Scientist: The target is the DNA-binding protein YbaB from Pseudonocardiaceae: MTAEFDQLVAEFEQFQAQIQNMDDRFEHLAGMQSELATLEVTASTPDHSITVVAGPGGSVRDIRITEDAFRLGPEQLSSELMATLREAVADAARQQAGIVEEFAGGPVLDQVLETQSELTGVPVAELREKVHRPGDSYLRDFSEEED

The starting minibinder is: SSKIEKIAILKIVIRELKYEIDDLKKQAIKLESKVNSHPESDEEFKKKVKKLKKKVKEYQKELKKLKKELKELKNQ

Here is the predicted structure of the unmutated complex.
């Protein structure tokens, strides 16, 4: 038995392990899809006069506005609503990516943002700006590495 | 969950699975070629490799089912 054949057998055994890993991923696929389907994120203005509830894919499930918010003029109300909506959707995208990364074993946030951009019509650059937050060290500082 | 949410979830799942399945397909073709041409490979070893390649084809079938589901959701 040659060293070349021994290496071939080892290559087969490594591939067999990869197939087993893939079977395991398919076994857990329904669970990951269920976890994503129940994902829900809430964002509010500091006074809680505007609240937005978001799900995966840039979906908006609910908008709640109190009478206090109507003290704003229509333009200011619209502006604060849009800001709150963008925060909720960005946080939902980050949490969605976290769920998928646990399944996939690597970062997928860019893929989540590309999909959301296609569904909502919002440019990826705008979505990426909103997901930049304190505590997310993986995505922090990459845009700040300029000299 | 809503139709938009289901579409987003499926797109992400399909993209991740496609990258992994495409890589497995390339490895299966390369490995089968090496095993089938090697004089020390017996018929049992060749059958084991063929079985793994068949598993990759099964993954491709599952991926096609997900792509069909996505297309149907987009057409609703």
């Amino acid at each position: 038995m040659t060293a070349e054949f021994d290496q071939l057998v080892a290559e087969f055994e490594q591939f067999q392990a990869q197939i087993q890993n893939m079977d395991d991923r398919f076994e857990h696929l329904a669970g990951m899809q269920s976890e994503l389907a129940t994902l829900e994120v809430t964002a509010s203005t500091p006074d809680h006069s505007i609240t937005v509830v978001a799900g995966p894919g840039g979906s908006v499930r609910d908008i709640r506005i109190t009478e206090d918010a109507f003290r704003l003029g229509p333009e200011q109300l619209s502006s604060e609503l849009m800001a709150t909506l963008r925060e909720a959707v960005a946080d939902a995208a980050r949490q969605q990516a976290g769920i998928v990364e646990e399944f996939a074993g690597g970062p997928v946030l860019d893929q989540v943002l590309e999909t959301q951009s296609e569904l909502t019509g919002v440019p990826v650059a705008e979505l990426r700006e909103k997901v930049h937050r304190p505590g997310d060290s993986y995505l922090r500082d990459f845009s700040e590495e300029e000299d | 969950s809503s139709k938009i949410e289901k579409i987003a979830i499926l797109k992400i799942v399909i993209r991740e699975l496609k990258y992994e399945i495409d890589d497995l397909k390339k490895q299966a073709i390369k490995l089968e070629s090496k095993v089938n041409s090697h004089p020390e490979s017996d018929e049992e070893f060749k059958k084991k490799v063929k079985k793994l390649k068949k598993k990759v084809k099964e993954y491709q079938k599952e991926l096609k089912k997900l792509k069909k589901e996505l297309k149907e959701l987009k057409n609703q």

Where does it sit?

Colleague: Its first helix runs along the target's helical surface, from F5 through F15 to F26, and reaches the region around V100 and T115 and a strand carrying S59 and R61. Its second helix lies against target residues from F5 to F26. All structures and effects here come from computed predictions, with nothing measured.

Scientist: What does E16V do, in the first helix?

Colleague: The predicted effect is positive. Glutamate touches target A104 and hydrogen-bonds to Q111, whereas valine rests against V108, a nonpolar spot that may suit it better. Binder R15 also gains polar links to target T115 and E118. This variant becomes the parent.

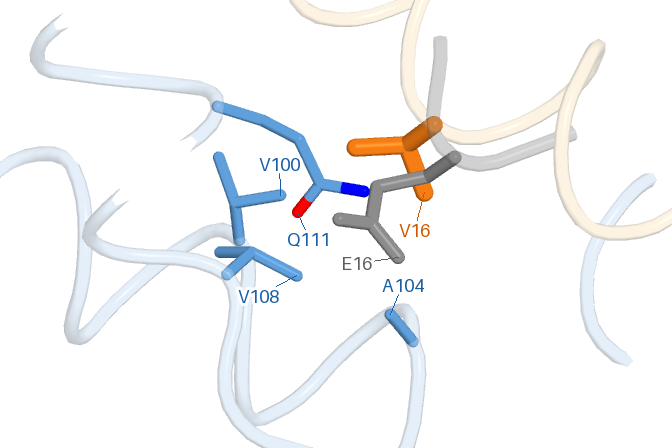
E16V near target V100, A104, V108 and Q111, with the old side chain gray, the new one orange and target residues blue. Only one of the repeated predictions is pictured each time, with dashes for its possible hydrogen bonds; the text goes by what most predictions agree on, which may be fewer bonds.

Scientist: And I4Q, near that helix's start?

Colleague: It is neutral, so the parent stays. Isoleucine only grazes target S59, and glutamine finds no lasting partner.

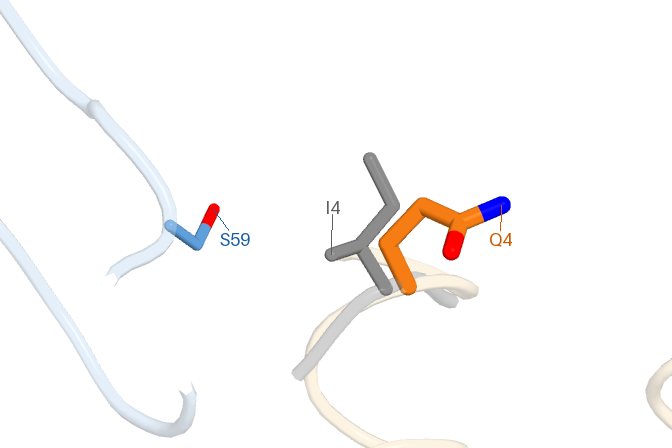
I4Q beside target S59.

Scientist: What about I9T with Y59H, one in each helix?

Colleague: The predicted effect is negligible. Threonine keeps target L36 and P56 but loses Q33 and A37. Histidine retains the hydrogen bond to target D23, though not the one to I19's backbone. Neither change is kept.

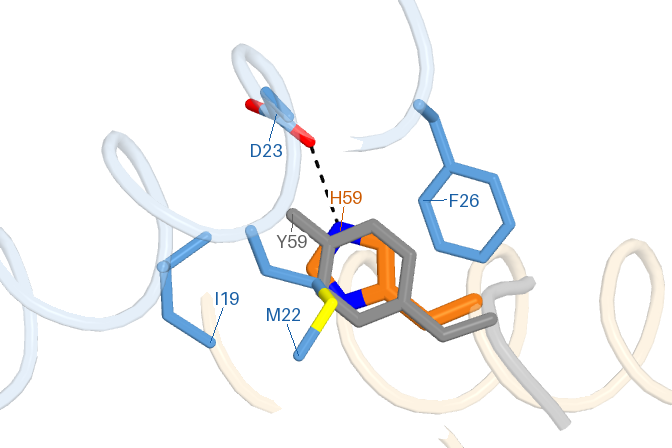
Y59H with target I19, M22, D23 and F26.

Scientist: Suppose L17F comes with E40K, in the connecting loop?

Colleague: Again the effect is neutral. The larger ring adds target M22 and L29 to leucine's partners, F26 and F103, while lysine adds a hydrogen bond to target T2. The extra contacts bring no predicted benefit.

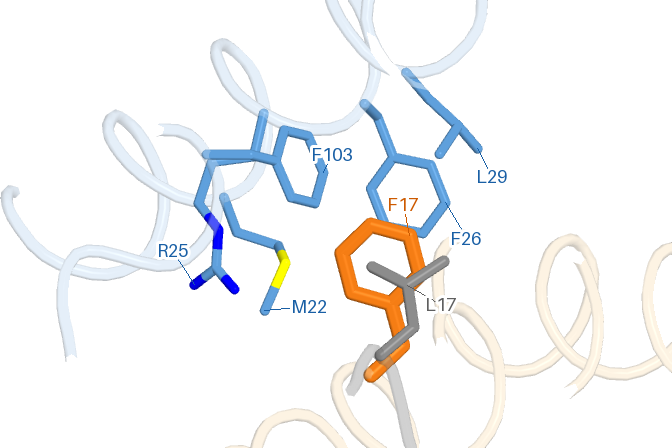
L17F among target M22, R25, F26, L29 and F103.

Scientist: How does E40I fare?

Colleague: It comes out level with the parent. Isoleucine keeps target F5 and adds M1, while binder R15 loses its salt bridges. Gains and losses may cancel.

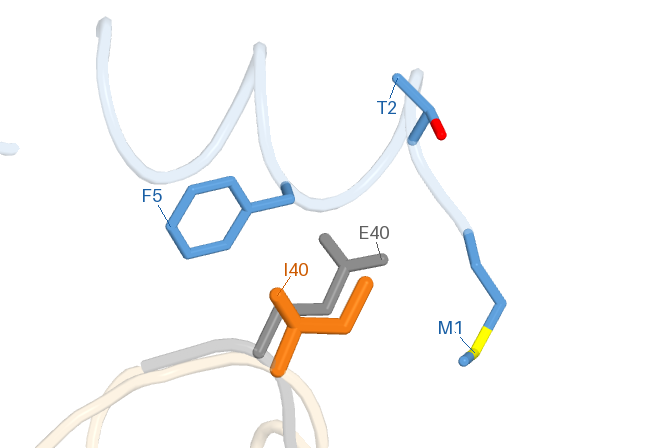
E40I near target M1, T2 and F5.

Scientist: What about K34L, late in the first helix?

Colleague: No real effect is predicted. Lysine lies against target L8 and forms a salt bridge with E11, while leucine scarcely reaches either. That charge pair appears dispensable.

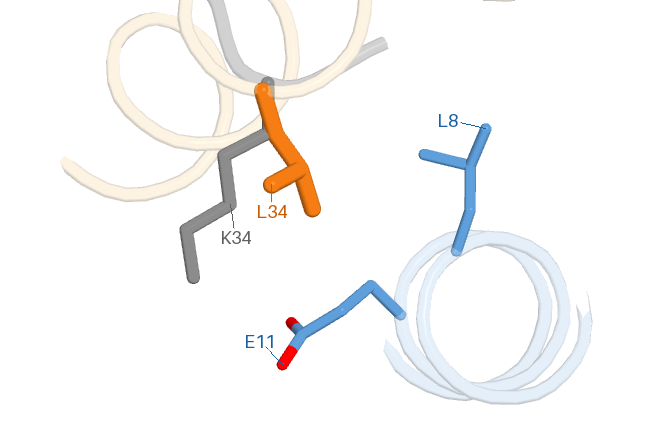
K34L with target L8 and E11.

Scientist: And S2N, at the binder's tip?

Colleague: That is neutral too. Serine and asparagine both merely brush target S59.

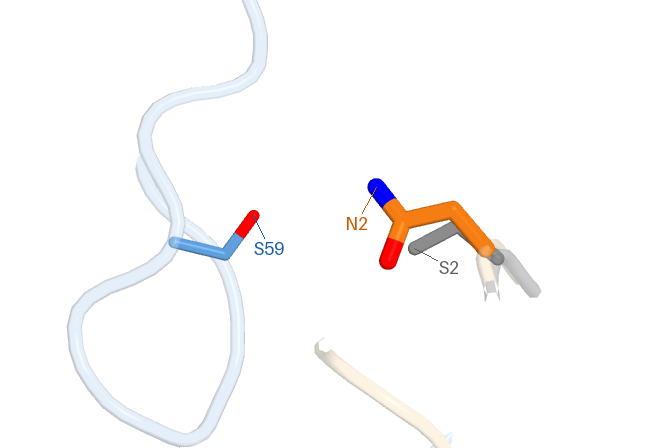
S2N near target S59.

Scientist: What happens with E40Q plus E62V, in the second helix?

Colleague: The prediction hardly moves. Glutamine stays against target F5 and adds hydrogen bonds to T2, and valine meets target F26 as glutamate does. The E16V design remains the parent.

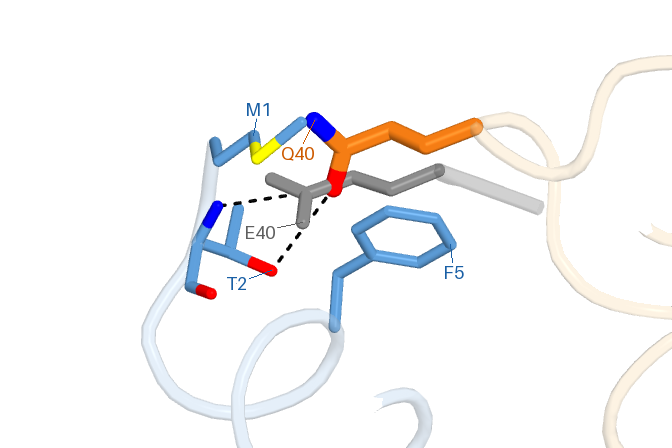
E40Q beside target M1, T2 and F5.

Scientist: And L17F alone?

Colleague: Its predicted effect is neutral. Phenylalanine keeps target F26 and trades F103 for L29, so this nonpolar patch seems to accept either side chain.

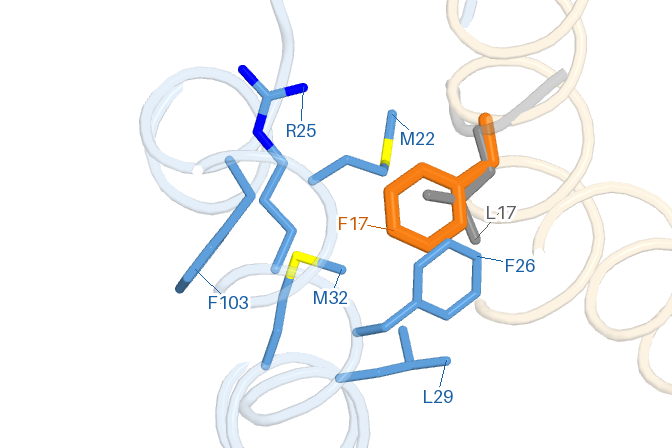
L17F with target M22, R25, F26, L29, M32 and F103.

Scientist: What about L31D, in the first helix, with P39E in the loop?

Colleague: The predicted effect is strongly negative, and the pair is dropped. Leucine nestles against target E11, F12 and F15, but aspartate keeps only F15. The binder shifts, and its R15 loses both salt bridges. Position 39 has no stable target contact either way, so I suspect the charge placed beside aromatic rings and an acidic residue, although losing proline could alter the loop.

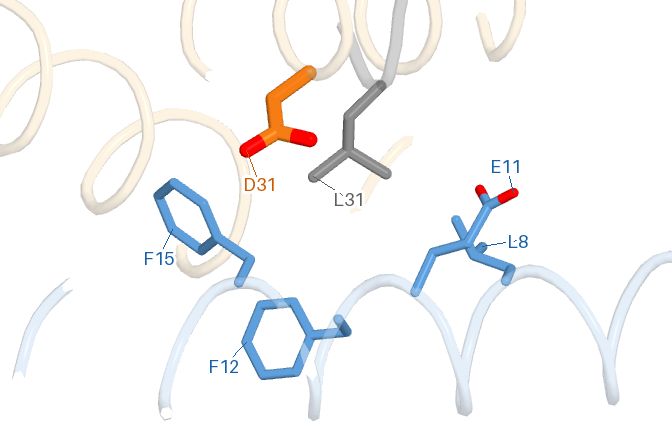
L31D with target L8, E11, F12 and F15.

Scientist: How about E5D with I9Q, both early in the first helix?

Colleague: Together their predicted effect is negative. Glutamate touches target P56, hydrogen-bonds to S59 and pairs with R61, while the shorter aspartate meets only G57. Glutamine keeps just target L36 of isoleucine's partners. Either change could loosen this end, and neither is kept.

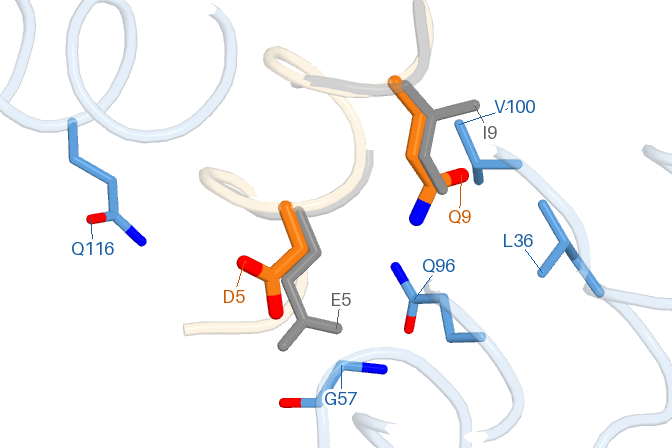
E5D and I9Q, with the old binder laid onto the new pose, near target L36, G57, Q96, V100 and Q116.

Scientist: And K11M with Y19K, in the same helix?

Colleague: Here the predicted effect is positive. Methionine gives up lysine's salt bridge to target E118 but lies against T115, E118 and L119, where an uncharged, flexible chain may fit better. At binder position 19, tyrosine only skims target Q111 and lysine has no steady partner. The credit can't be divided, and both changes enter the parent.

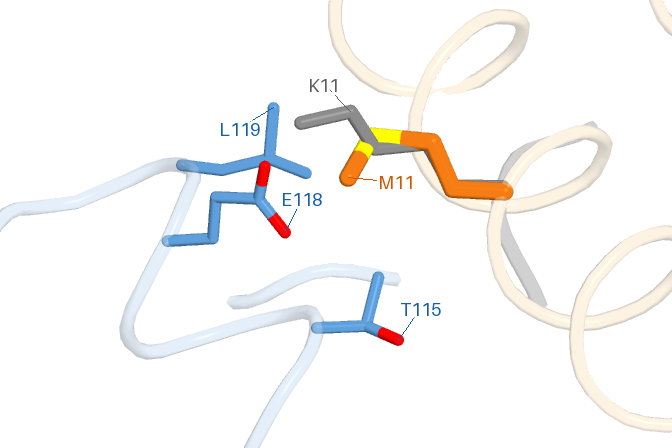
K11M against target T115, E118 and L119.

Scientist: What do R15M and F45L do, one in each helix?

Colleague: The effect is predicted to be negative, so the parent stands. Methionine keeps target Q111 but cannot replace arginine's salt bridges to E114 and E118 or its hydrogen bond to T115. Leucine holds target F5 and F12 but loses L8 and V9. Either loss could matter.

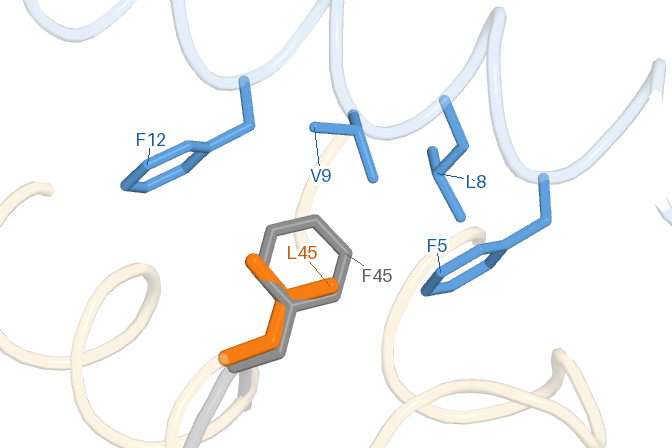
F45L among target F5, L8, V9 and F12.

Scientist: What about Y59F?

Colleague: It is neutral in the prediction. Removing the hydroxyl ends the hydrogen bonds to target D23 and I19's backbone, but the ring still covers I19, M22, D23 and F26. Ring packing may be enough here.

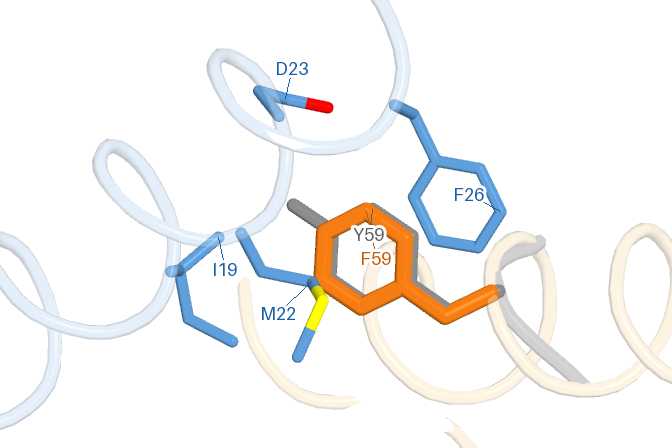
Y59F with target I19, M22, D23 and F26.

Scientist: And E5S with E62I?

Colleague: This variant has a negative predicted effect and is set aside. Serine hydrogen-bonds to target S59 and R61 but loses the salt bridge and the P56 contact. Isoleucine still meets target F26. Since valine is tolerated at binder position 62, E5S is the likelier cause, though it isn't isolated.

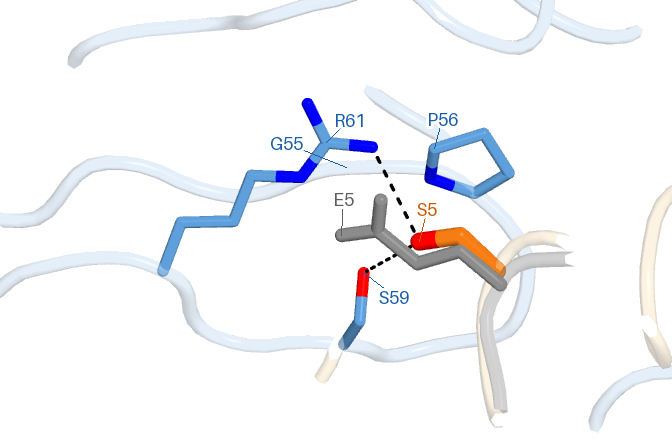
E5S near target G55, P56, S59 and R61.

Scientist: How does I12M fare with L24Y, both in the first helix?

Colleague: Negative is the predicted effect, and the parent is retained. Methionine keeps target V100 and V112 but loses Q111. Tyrosine meets target F15, Q18 and M22, just as leucine does. Such similar contacts don't explain the decline.

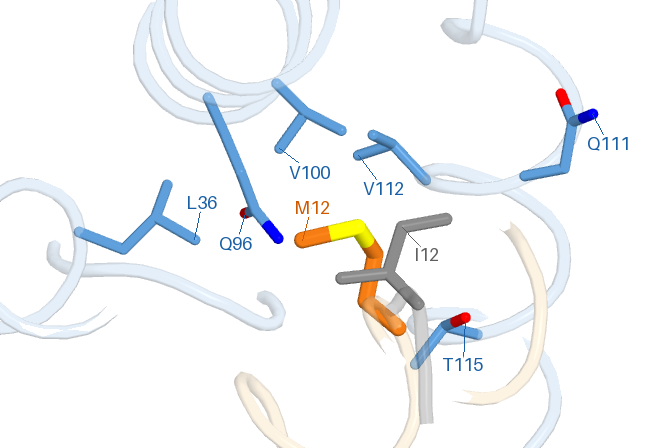
I12M among target L36, Q96, V100, Q111, V112 and T115.

Scientist: What about F45K?

Colleague: The predicted effect is about nil. Phenylalanine sits among target F5, L8, V9 and F12, whereas lysine only grazes F5 and V9. That tolerance suggests R15M is the costlier half of the earlier pair, although leucine and lysine need not behave alike.

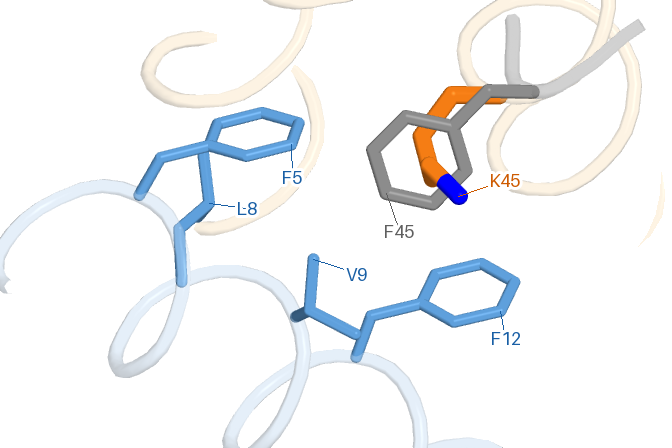
F45K with target F5, L8, V9 and F12.

Scientist: And I7L, in the first helix, with Y59H?

Colleague: The pair is neutral and isn't kept. Leucine settles against target L119, which isoleucine hardly reaches. Histidine again keeps the hydrogen bond to target D23 and contacts with I19, M22 and F26.

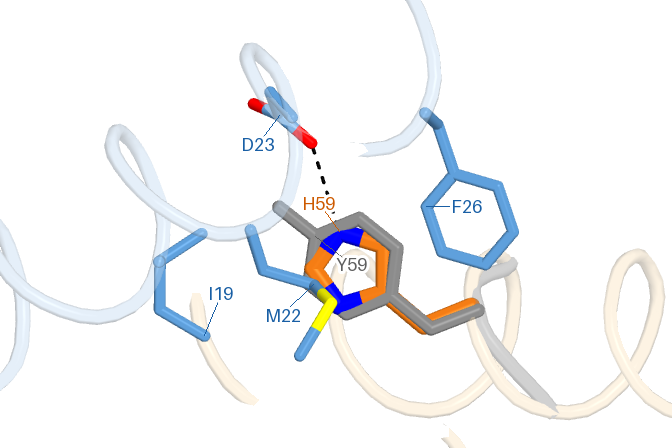
Y59H beside target I19, M22, D23 and F26.

Scientist: Which design is best overall?

Colleague: The one carrying E16V, K11M and Y19K. Its predicted interface is confident, and the effect relative to the start is strongly positive. Its sequence is: SSKIEKIAILMIVIRVLKKEIDDLKKQAIKLESKVNSHPESDEEFKKKVKKLKKKVKEYQKELKKLKKELKELKNQ

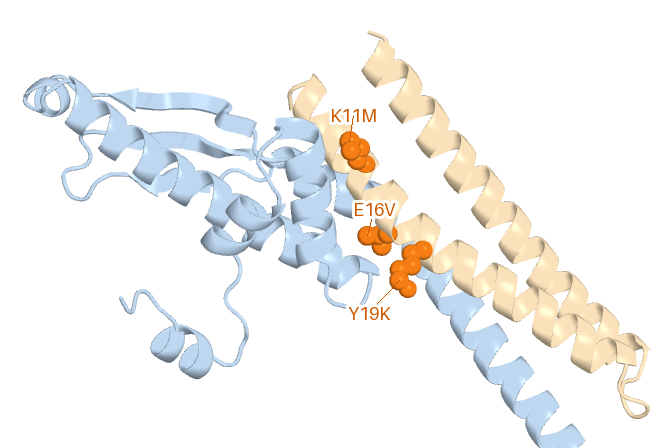
The final complex, with the target pale blue, the binder pale orange and side chains that differ from the start as orange spheres.

Scientist: So what does this target want from a binder?

Colleague: The predictions favor a largely nonpolar first-helix face with well-placed charges. On the binder, that means valine over glutamate at 16, and M11 against target T115 and L119, accompanied by K19. They favor keeping L31 on target F12 and F15, I12 against V100 and V112, and L24 against F15 and M22. Binder I9 covers target L36 and P56, though threonine seems acceptable. The useful charges appear to be binder E5, long enough to reach target R61, and R15, facing E114 and E118. Most of this is inferred from paired changes.

Binder position 17 accepts leucine or phenylalanine, and 59 accepts each ring tried. Positions 2, 4, 7, 34, 40, 45 and 62 tolerate change without gain, so added contacts alone are a poor guide. The predictions argue against shortening E5, removing R15's charge, combining I12M with L24Y and, above all, the pair that puts aspartate at 31 beside the target's aromatic rings.